The target is a CheY-like receiver domain from Sphingobacteriaceae, and the binder is a 124-residue nanobody. Every structure and binding outcome here is predicted from models of the complex, not measured.

Target sequence: MLLEKLNTVLCVNDNEITLFILKRTISKANFAEQIVEKKDGNEAFRYCQQLVDKGEYLNGNYPKVIFLDLQMPVLDGWEFMDQFTTRIWPFFKETKIVITSQSVDQSDILRAEKYPFVIDFLKHPISVNYLLQLHGALMKEYNLHNCPE

Starting nanobody: QVQLQESGGGLEQAGDSLRLSCAASGLTSGLKLSGWFRQAPGKEREFVAYITSYFGVTYYTNSVKGRFTISRDNAKNTVYLQMNSLKPEDTAVYYCARSLQLFLDDPNEGYDYWGQGTQVTVSS

Co-folded model of the target and the binder:
Amino acid sequence: MLLEKLNTVLCVNDNEITLFILKRTISKANFAEQIVEKKDGNEAFRYCQQLVDKGEYLNGNYPKVIFLDLQMPVLDGWEFMDQFTTRIWPFFKETKIVITSQSVDQSDILRAEKYPFVIDFLKHPISVNYLLQLHGALMKEYNLHNCPE
Amino acid sequence: QVQLQESGGGLEQAGDSLRLSCAASGLTSGLKLSGWFRQAPGKEREFVAYITSYFGVTYYTNSVKGRFTISRDNAKNTVYLQMNSLKPEDTAVYYCARSLQLFLDDPNEGYDYWGQGTQVTVSS
């Protein structure tokens, strides 16, 4: 059972309605055991930094997927990814970021491509079917990495 | 803004092999998935195979499973279709397609860019 769900996903968004819909969708997809919510990039960064500082990454205890909004107070999504690149990603080696936004434009797609952990850039809301397909792809990748079969 | 160029089509005998290539150029940022379609004379265009760029997940229509292999070279922005054990029924114009979506709900829909096609003819 636990091997079929991701342990933790992190949802970073300052909009309560968007977070509610996302959490419901994640639950319907049986995507993750735990959903961590942060309302801005600074809170999200401090959460990740604490996991690094405590050595939680050594046991694989870190979010494998981050659903990240770009426009947030305090520290926006781009600033979060810059800090994440240098301070967190060397430790969270399996983490993928899915950027979510109300709109998707080509300049943002081009910019996002420069971050190696970003796998997609989507308009919300994210569908259950999207999460089922992402889950399947991640489980296949995880099994190739961590299973001798 | 994205241009897809297929190559490798031609005339082959049944049982032979052929490899198609599709190179993407232009504003290729954000291309997440590559597909192959084919259209035989008098028929609707049909899905053949796709591959996702990041995860390498493949999907094939039933009539080509075990005979065709889709692969990619992300550094060259190129996708390939290796066609083995060719049959006369494989005769068609083959089209390359690319999607900005990482996953498709329906393998027949959601492609943003299309190539011009390359003819594959398989004789008995």

Residues are numbered sequentially along each chain, not by an antibody scheme. The nanobody starts with all three binding loops on the target. In CDR1, Lys32 forms a salt bridge with target Glu113. In CDR2, Tyr54 and Phe55 lie against target Ile119, and Phe55 also reaches the helix bearing Leu134 and Ala137. CDR3 meets that same helix through Phe103. Each design is compared with the reference, the best design so far, which is initially this one.

Binder Leu102, in CDR3, rests against target Ile119 and Asp120. In which direction does L102P push predicted binding?

Result: Sharply downward. The model cannot place this binder reliably. Proline restricts the backbone and lacks an amide hydrogen, so it may distort the loop.

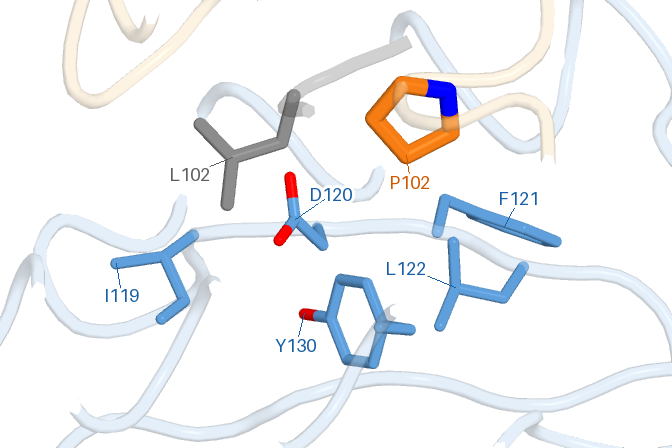
L102P near target Ile119, Asp120 and Tyr130, with the old side chain gray, the new one orange and target residues blue. Dashes in these pictures mark polar contacts in a single prediction; only those that persist from model to model count as bonds in the text.

Binder Leu33, in CDR1, has no consistent contact with the target. Is L33E expected to enhance or reduce affinity?

Result: It is expected to reduce it greatly, and no dependable pose emerges. Contacts do not explain this, though a charge here might disturb the nanobody's own packing.

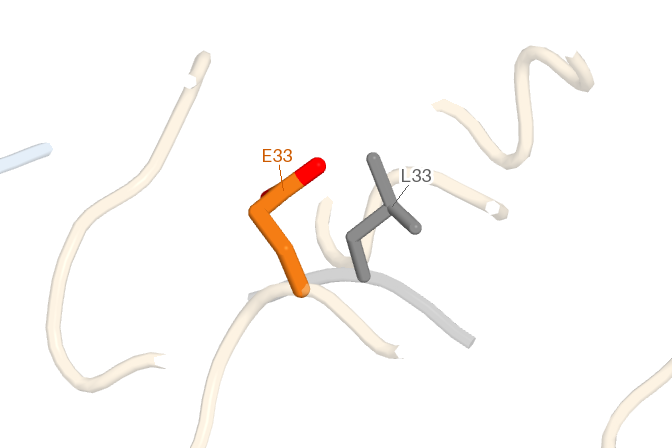
L33E, with no target residue close enough to draw.

Binder Ser29 touches target Leu110, while the backbone of binder Leu104 hydrogen-bonds to target Gln133. What do S29N and L104F together do to modelled binding?

Result: They impair it severely, leaving the binder's placement uncertain. Either replacement, or both, could be responsible.

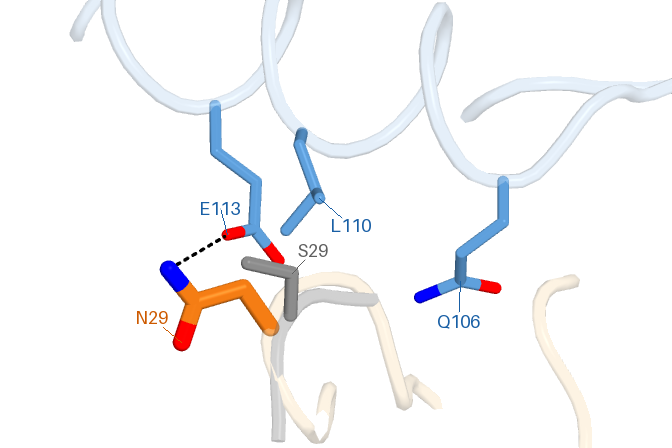
S29N near target Gln106, Leu110 and Glu113.

Binder Phe55 lies against target Ile119, Leu134, Ala137, Leu138 and Glu141. Is F55V a predicted improvement over the reference?

Result: Yes, and it becomes the reference. Val55 sits against target Ala137, Lys140 and Glu141, with a backbone hydrogen bond to Lys140. Binder Tyr54 trades its hydrogen bond to Lys96 for one to Glu141 and gains contact with Ala137 and Leu138. The smaller side chain apparently lets the neighboring ring settle against the helix.

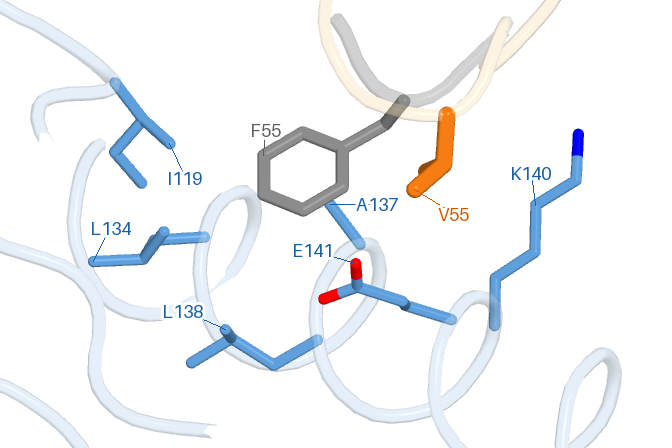
F55V among target Ile119, Leu134, Ala137, Leu138, Lys140 and Glu141.

In this reference, binder Leu102 touches only target Asp120. Does predicted binding get worse or better with L102Q?

Result: Better, most likely, and the replacement is kept. Gln102 stays against Asp120, and the backbones of Gln102 and Phe103 both gain hydrogen bonds to it. Binder Gln101 reaches target Leu122, and Lys32 regains its salt bridge to target Glu113 as Gly30 loses a backbone bond there. A long polar side chain plausibly suits the acidic neighbor better than leucine does.

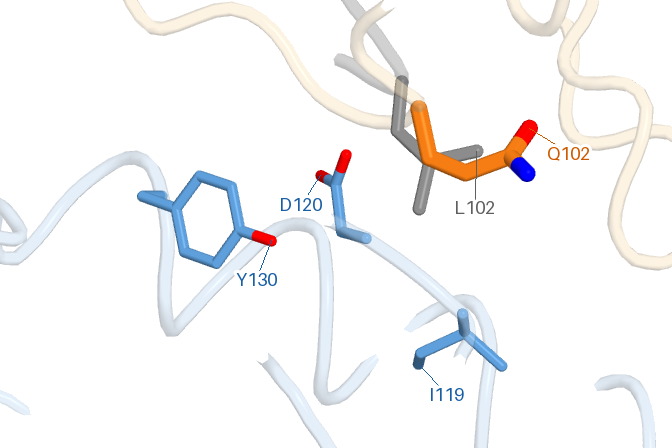
L102Q near target Ile119, Asp120 and Tyr130.

Binder Leu104 meets target Gln133 through a backbone hydrogen bond. What does L104H do to computed affinity?

Result: It reduces it heavily. The pose shifts, His104 makes no lasting contact, and binder Phe103 loses its bond to target Asp120. Histidine has the same backbone atoms, so the leucine side chain may matter indirectly, by shaping CDR3.

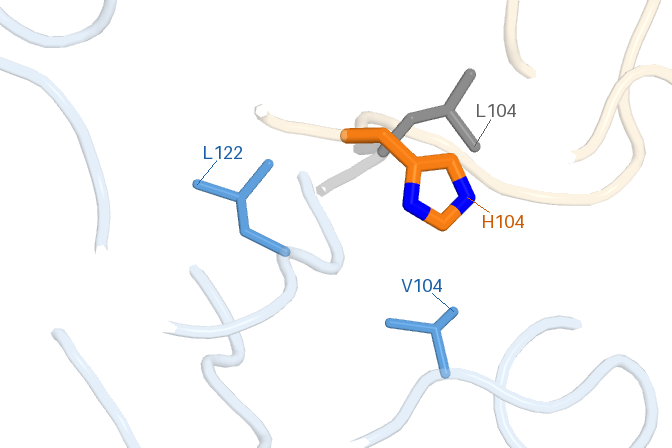
L104H with target Val104 and Leu122.

Binder Gln102 lies against target Asp120 and bonds to it through the backbone. Which way does Q102A move predicted binding?

Result: Far downward, with no trustworthy pose. Since leucine is workable here and both proline and alanine fare badly, the position seems to need a side chain with some reach.

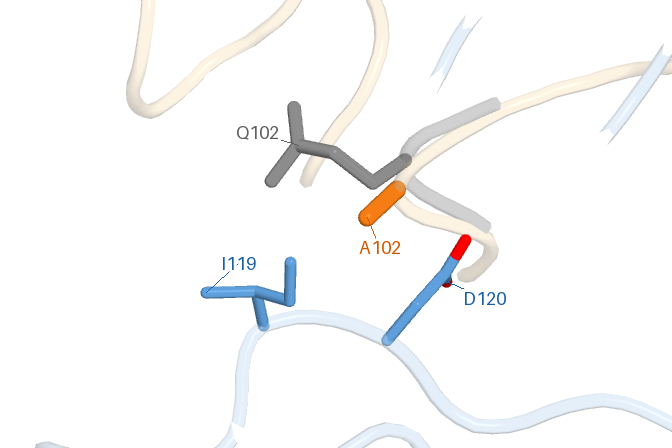
Q102A beside target Ile119 and Asp120.

In CDR3, Leu100 touches target Ile109 and Gln101 touches target Leu122. Are L100Y and Q101R together expected to enhance or reduce affinity?

Result: They are expected to enhance it, and both join the reference. Tyr100 keeps Ile109 and adds packing and a hydrogen bond with target Gln106, while Arg101 stays on Leu122. Tyrosine's ring and hydroxyl could suit this partly polar patch, but neither replacement is tested alone, so the credit cannot be divided.

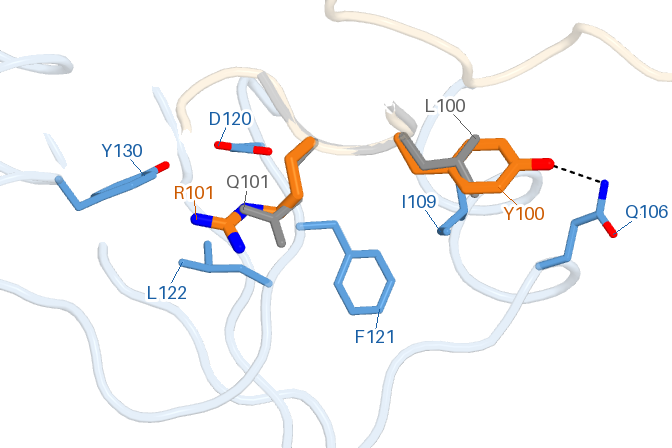
L100Y and Q101R near target Gln106, Ile109, Asp120 and Leu122.

Binder Tyr54 packs against target Lys96, Ile119, Ala137, Leu138 and Glu141, and hydrogen-bonds to Glu141. What does Y54D do to modelled binding?

Result: It impairs it badly. Asp54 has no stable contact, and binder Val55 loses its hold on target Lys140 and Glu141. A short acid probably cannot cover this largely hydrophobic patch and may repel Glu141.

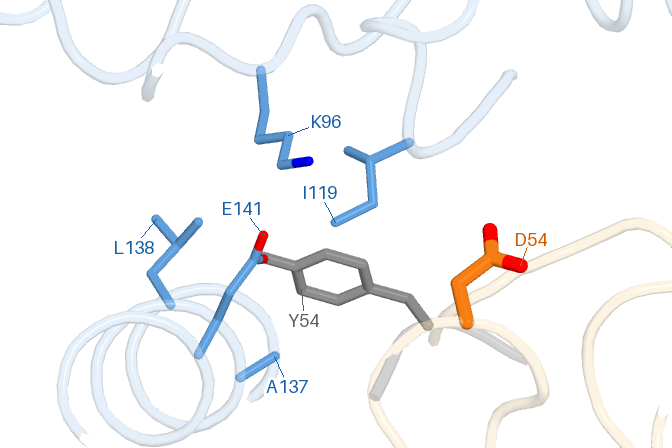
Y54D near target Lys96, Ile119, Ala137, Leu138 and Glu141.

Binder Val57 touches target Ala137, and binder Tyr100 engages target Gln106 and Ile109. Is V57L with Y100R a predicted improvement over the reference?

Result: No, it is a long step backward. Leu57 still touches Ala137, while Arg100 keeps Ile109 but loses Gln106. That loss is a plausible cause, although the extra bulk at 57 could also contribute.

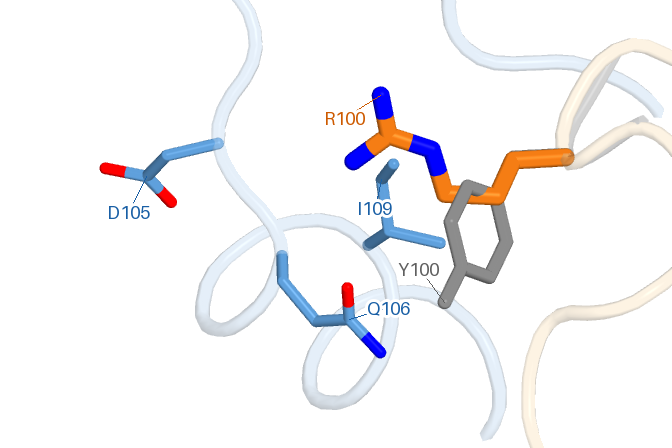
Y100R near target Asp105, Gln106 and Ile109.

Binder Asp105 hydrogen-bonds to target Ser127 and has a backbone bond to target Asn129. Does predicted binding get worse or better with D105V?

Result: Much worse, most likely. The nanobody adopts another pose, with Val105 against the target's Val104, Asp105, Gln106 and Ile109. Valine's side chain cannot hydrogen-bond, so an anchor for CDR3 may be lost.

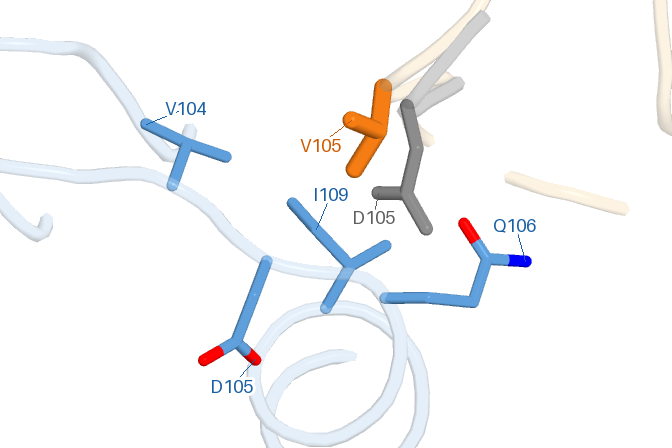
Binder D105V with the target's Val104, Asp105, Gln106 and Ile109.

Binder Val57, in CDR2, touches only target Ala137. What does V57E do to computed affinity?

Result: It reduces it. Glu57 keeps Ala137 and also touches target Lys140, but no salt bridge appears. The added contact may not repay the cost of placing a charge against a nonpolar spot.

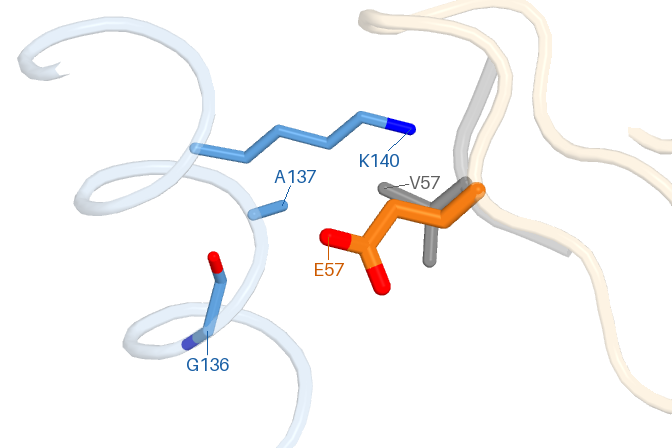
V57E near target Gly136, Ala137 and Lys140.

Binder Phe103 packs against target Tyr130, Gln133, Leu134 and Ala137, and its backbone bonds to target Asp120. In which direction does F103Y push predicted binding?

Result: Steeply downward, and the model finds no convincing placement. The only addition is a hydroxyl, which suggests a snug site with no room or partner for it.

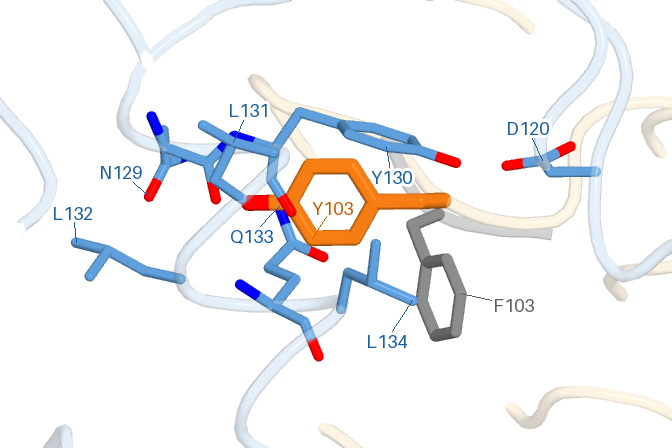
F103Y near target Asp120, Tyr130, Gln133 and Leu134.

Binder Tyr50, in CDR2, hydrogen-bonds to target Gln133. Is Y50L expected to enhance or reduce affinity?

Result: It is expected to do neither, and the reference keeps Tyr50. Leu50 makes no persistent contact, so the hydrogen bond appears to contribute little.

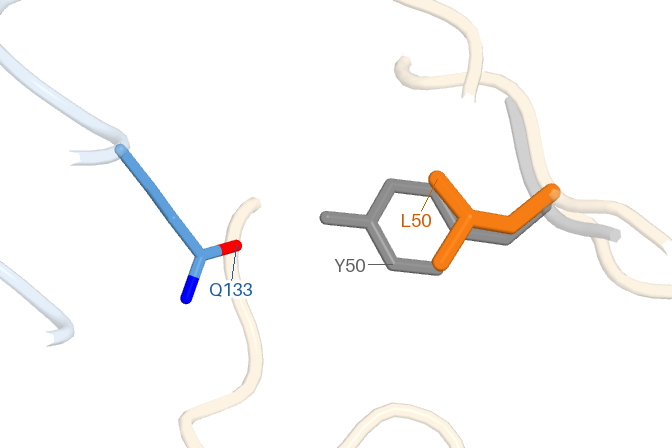
Y50L beside target Gln133.

Binder Tyr54 spans target Lys96, Ile119, Ala137, Leu138 and Glu141, with a hydrogen bond to the last. What does Y54F do to modelled binding?

Result: It leaves it about unchanged, so the reference stands. Phe54 packs against the same residues without the hydrogen bond. Binder Val55 loses contact with target Ala137, and binder Leu104 loses its bond to target Gln133. Taken with Y54D, this suggests that the ring matters far more than the hydroxyl.

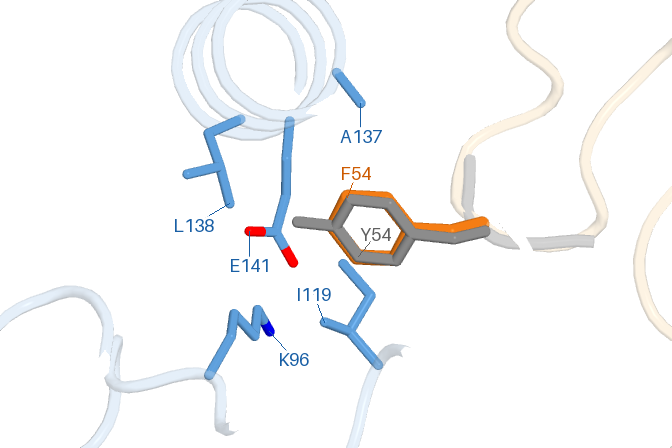
Y54F near target Lys96, Ile119, Ala137, Leu138 and Glu141.

Binder Val55 touches target Ala137, Lys140, Glu141 and Leu144, with a backbone bond to Lys140. Is V55F a predicted improvement over the reference?

Result: No, it is a step backward. Phe55 returns to its starting contacts, including target Ile119, Leu134 and Leu138, while binder Tyr54 loses Ala137 and Glu141. The two rings seem to compete for one patch.

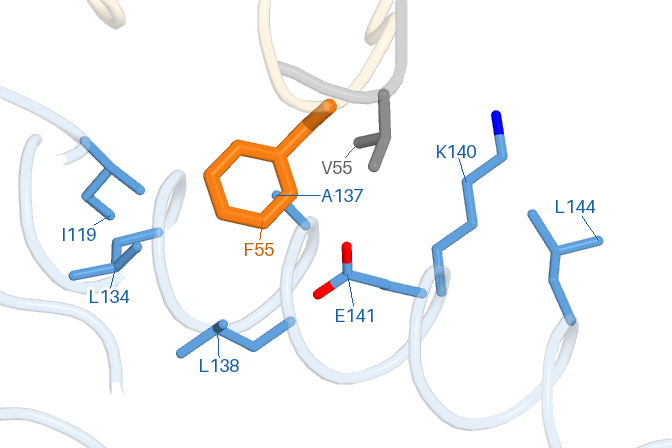
V55F among target Ile119, Leu134, Ala137, Leu138, Lys140, Glu141 and Leu144.

Binder Asp105 holds target Ser127 and Asn129 through hydrogen bonds. Does predicted binding get worse or better with D105N?

Result: Much worse, most likely. The pose changes, and Asn105 touches target Gln106 instead. Asparagine is polar and close to aspartate in size, yet it fares badly as valine does, which points to the carboxylate itself as important.

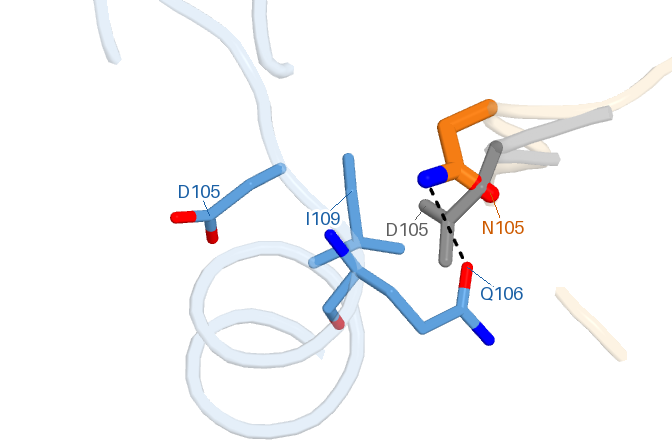
Binder D105N with the target's Asp105, Gln106 and Ile109.

The best design overall carries F55V, L100Y, Q101R and L102Q. It is predicted to bind far better than the starting nanobody, and its interface is modelled with confidence.

Final nanobody: QVQLQESGGGLEQAGDSLRLSCAASGLTSGLKLSGWFRQAPGKEREFVAYITSYVGVTYYTNSVKGRFTISRDNAKNTVYLQMNSLKPEDTAVYYCARSYRQFLDDPNEGYDYWGQGTQVTVSS

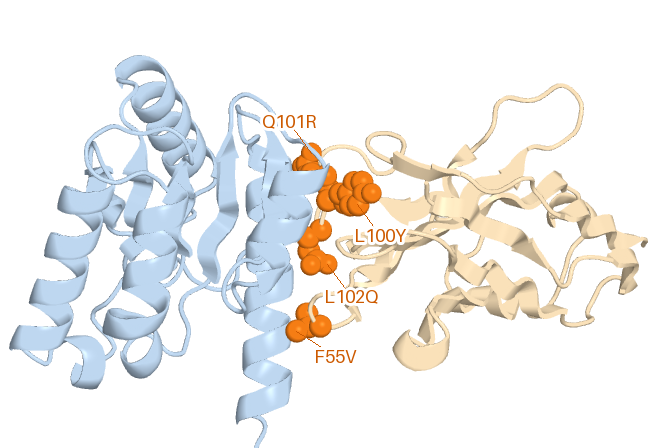
The whole final complex, with the target pale blue, the binder pale orange and the side chains that differ from the start as orange spheres.

The predictions favor a binder that sets two aromatic rings against the target's helix around Leu134 and Ala137. One is phenylalanine at binder position 103, beside target Tyr130. The other is tyrosine or phenylalanine at 54, over target Ile119 and Leu138, with a compact valine at 55 to leave it room. Around them, the models favor glutamine at 102, which in the final complex bonds to target Asp120 and the backbone of Ile119, and aspartate at 105, facing target Ser127 and Asn129. Tyr100 and Arg101 are favored as a pair, covering target Gln106, Ile109 and Leu122.

Leucine is best kept at binder positions 33 and 104, and valine at 57, while Tyr50 appears replaceable. The predictions argue against the acids tried at 33, 54 and 57, a second ring at 55, proline or alanine at 102, a hydroxyl on the ring at 103, histidine at 104, and loss of the carboxylate at 105.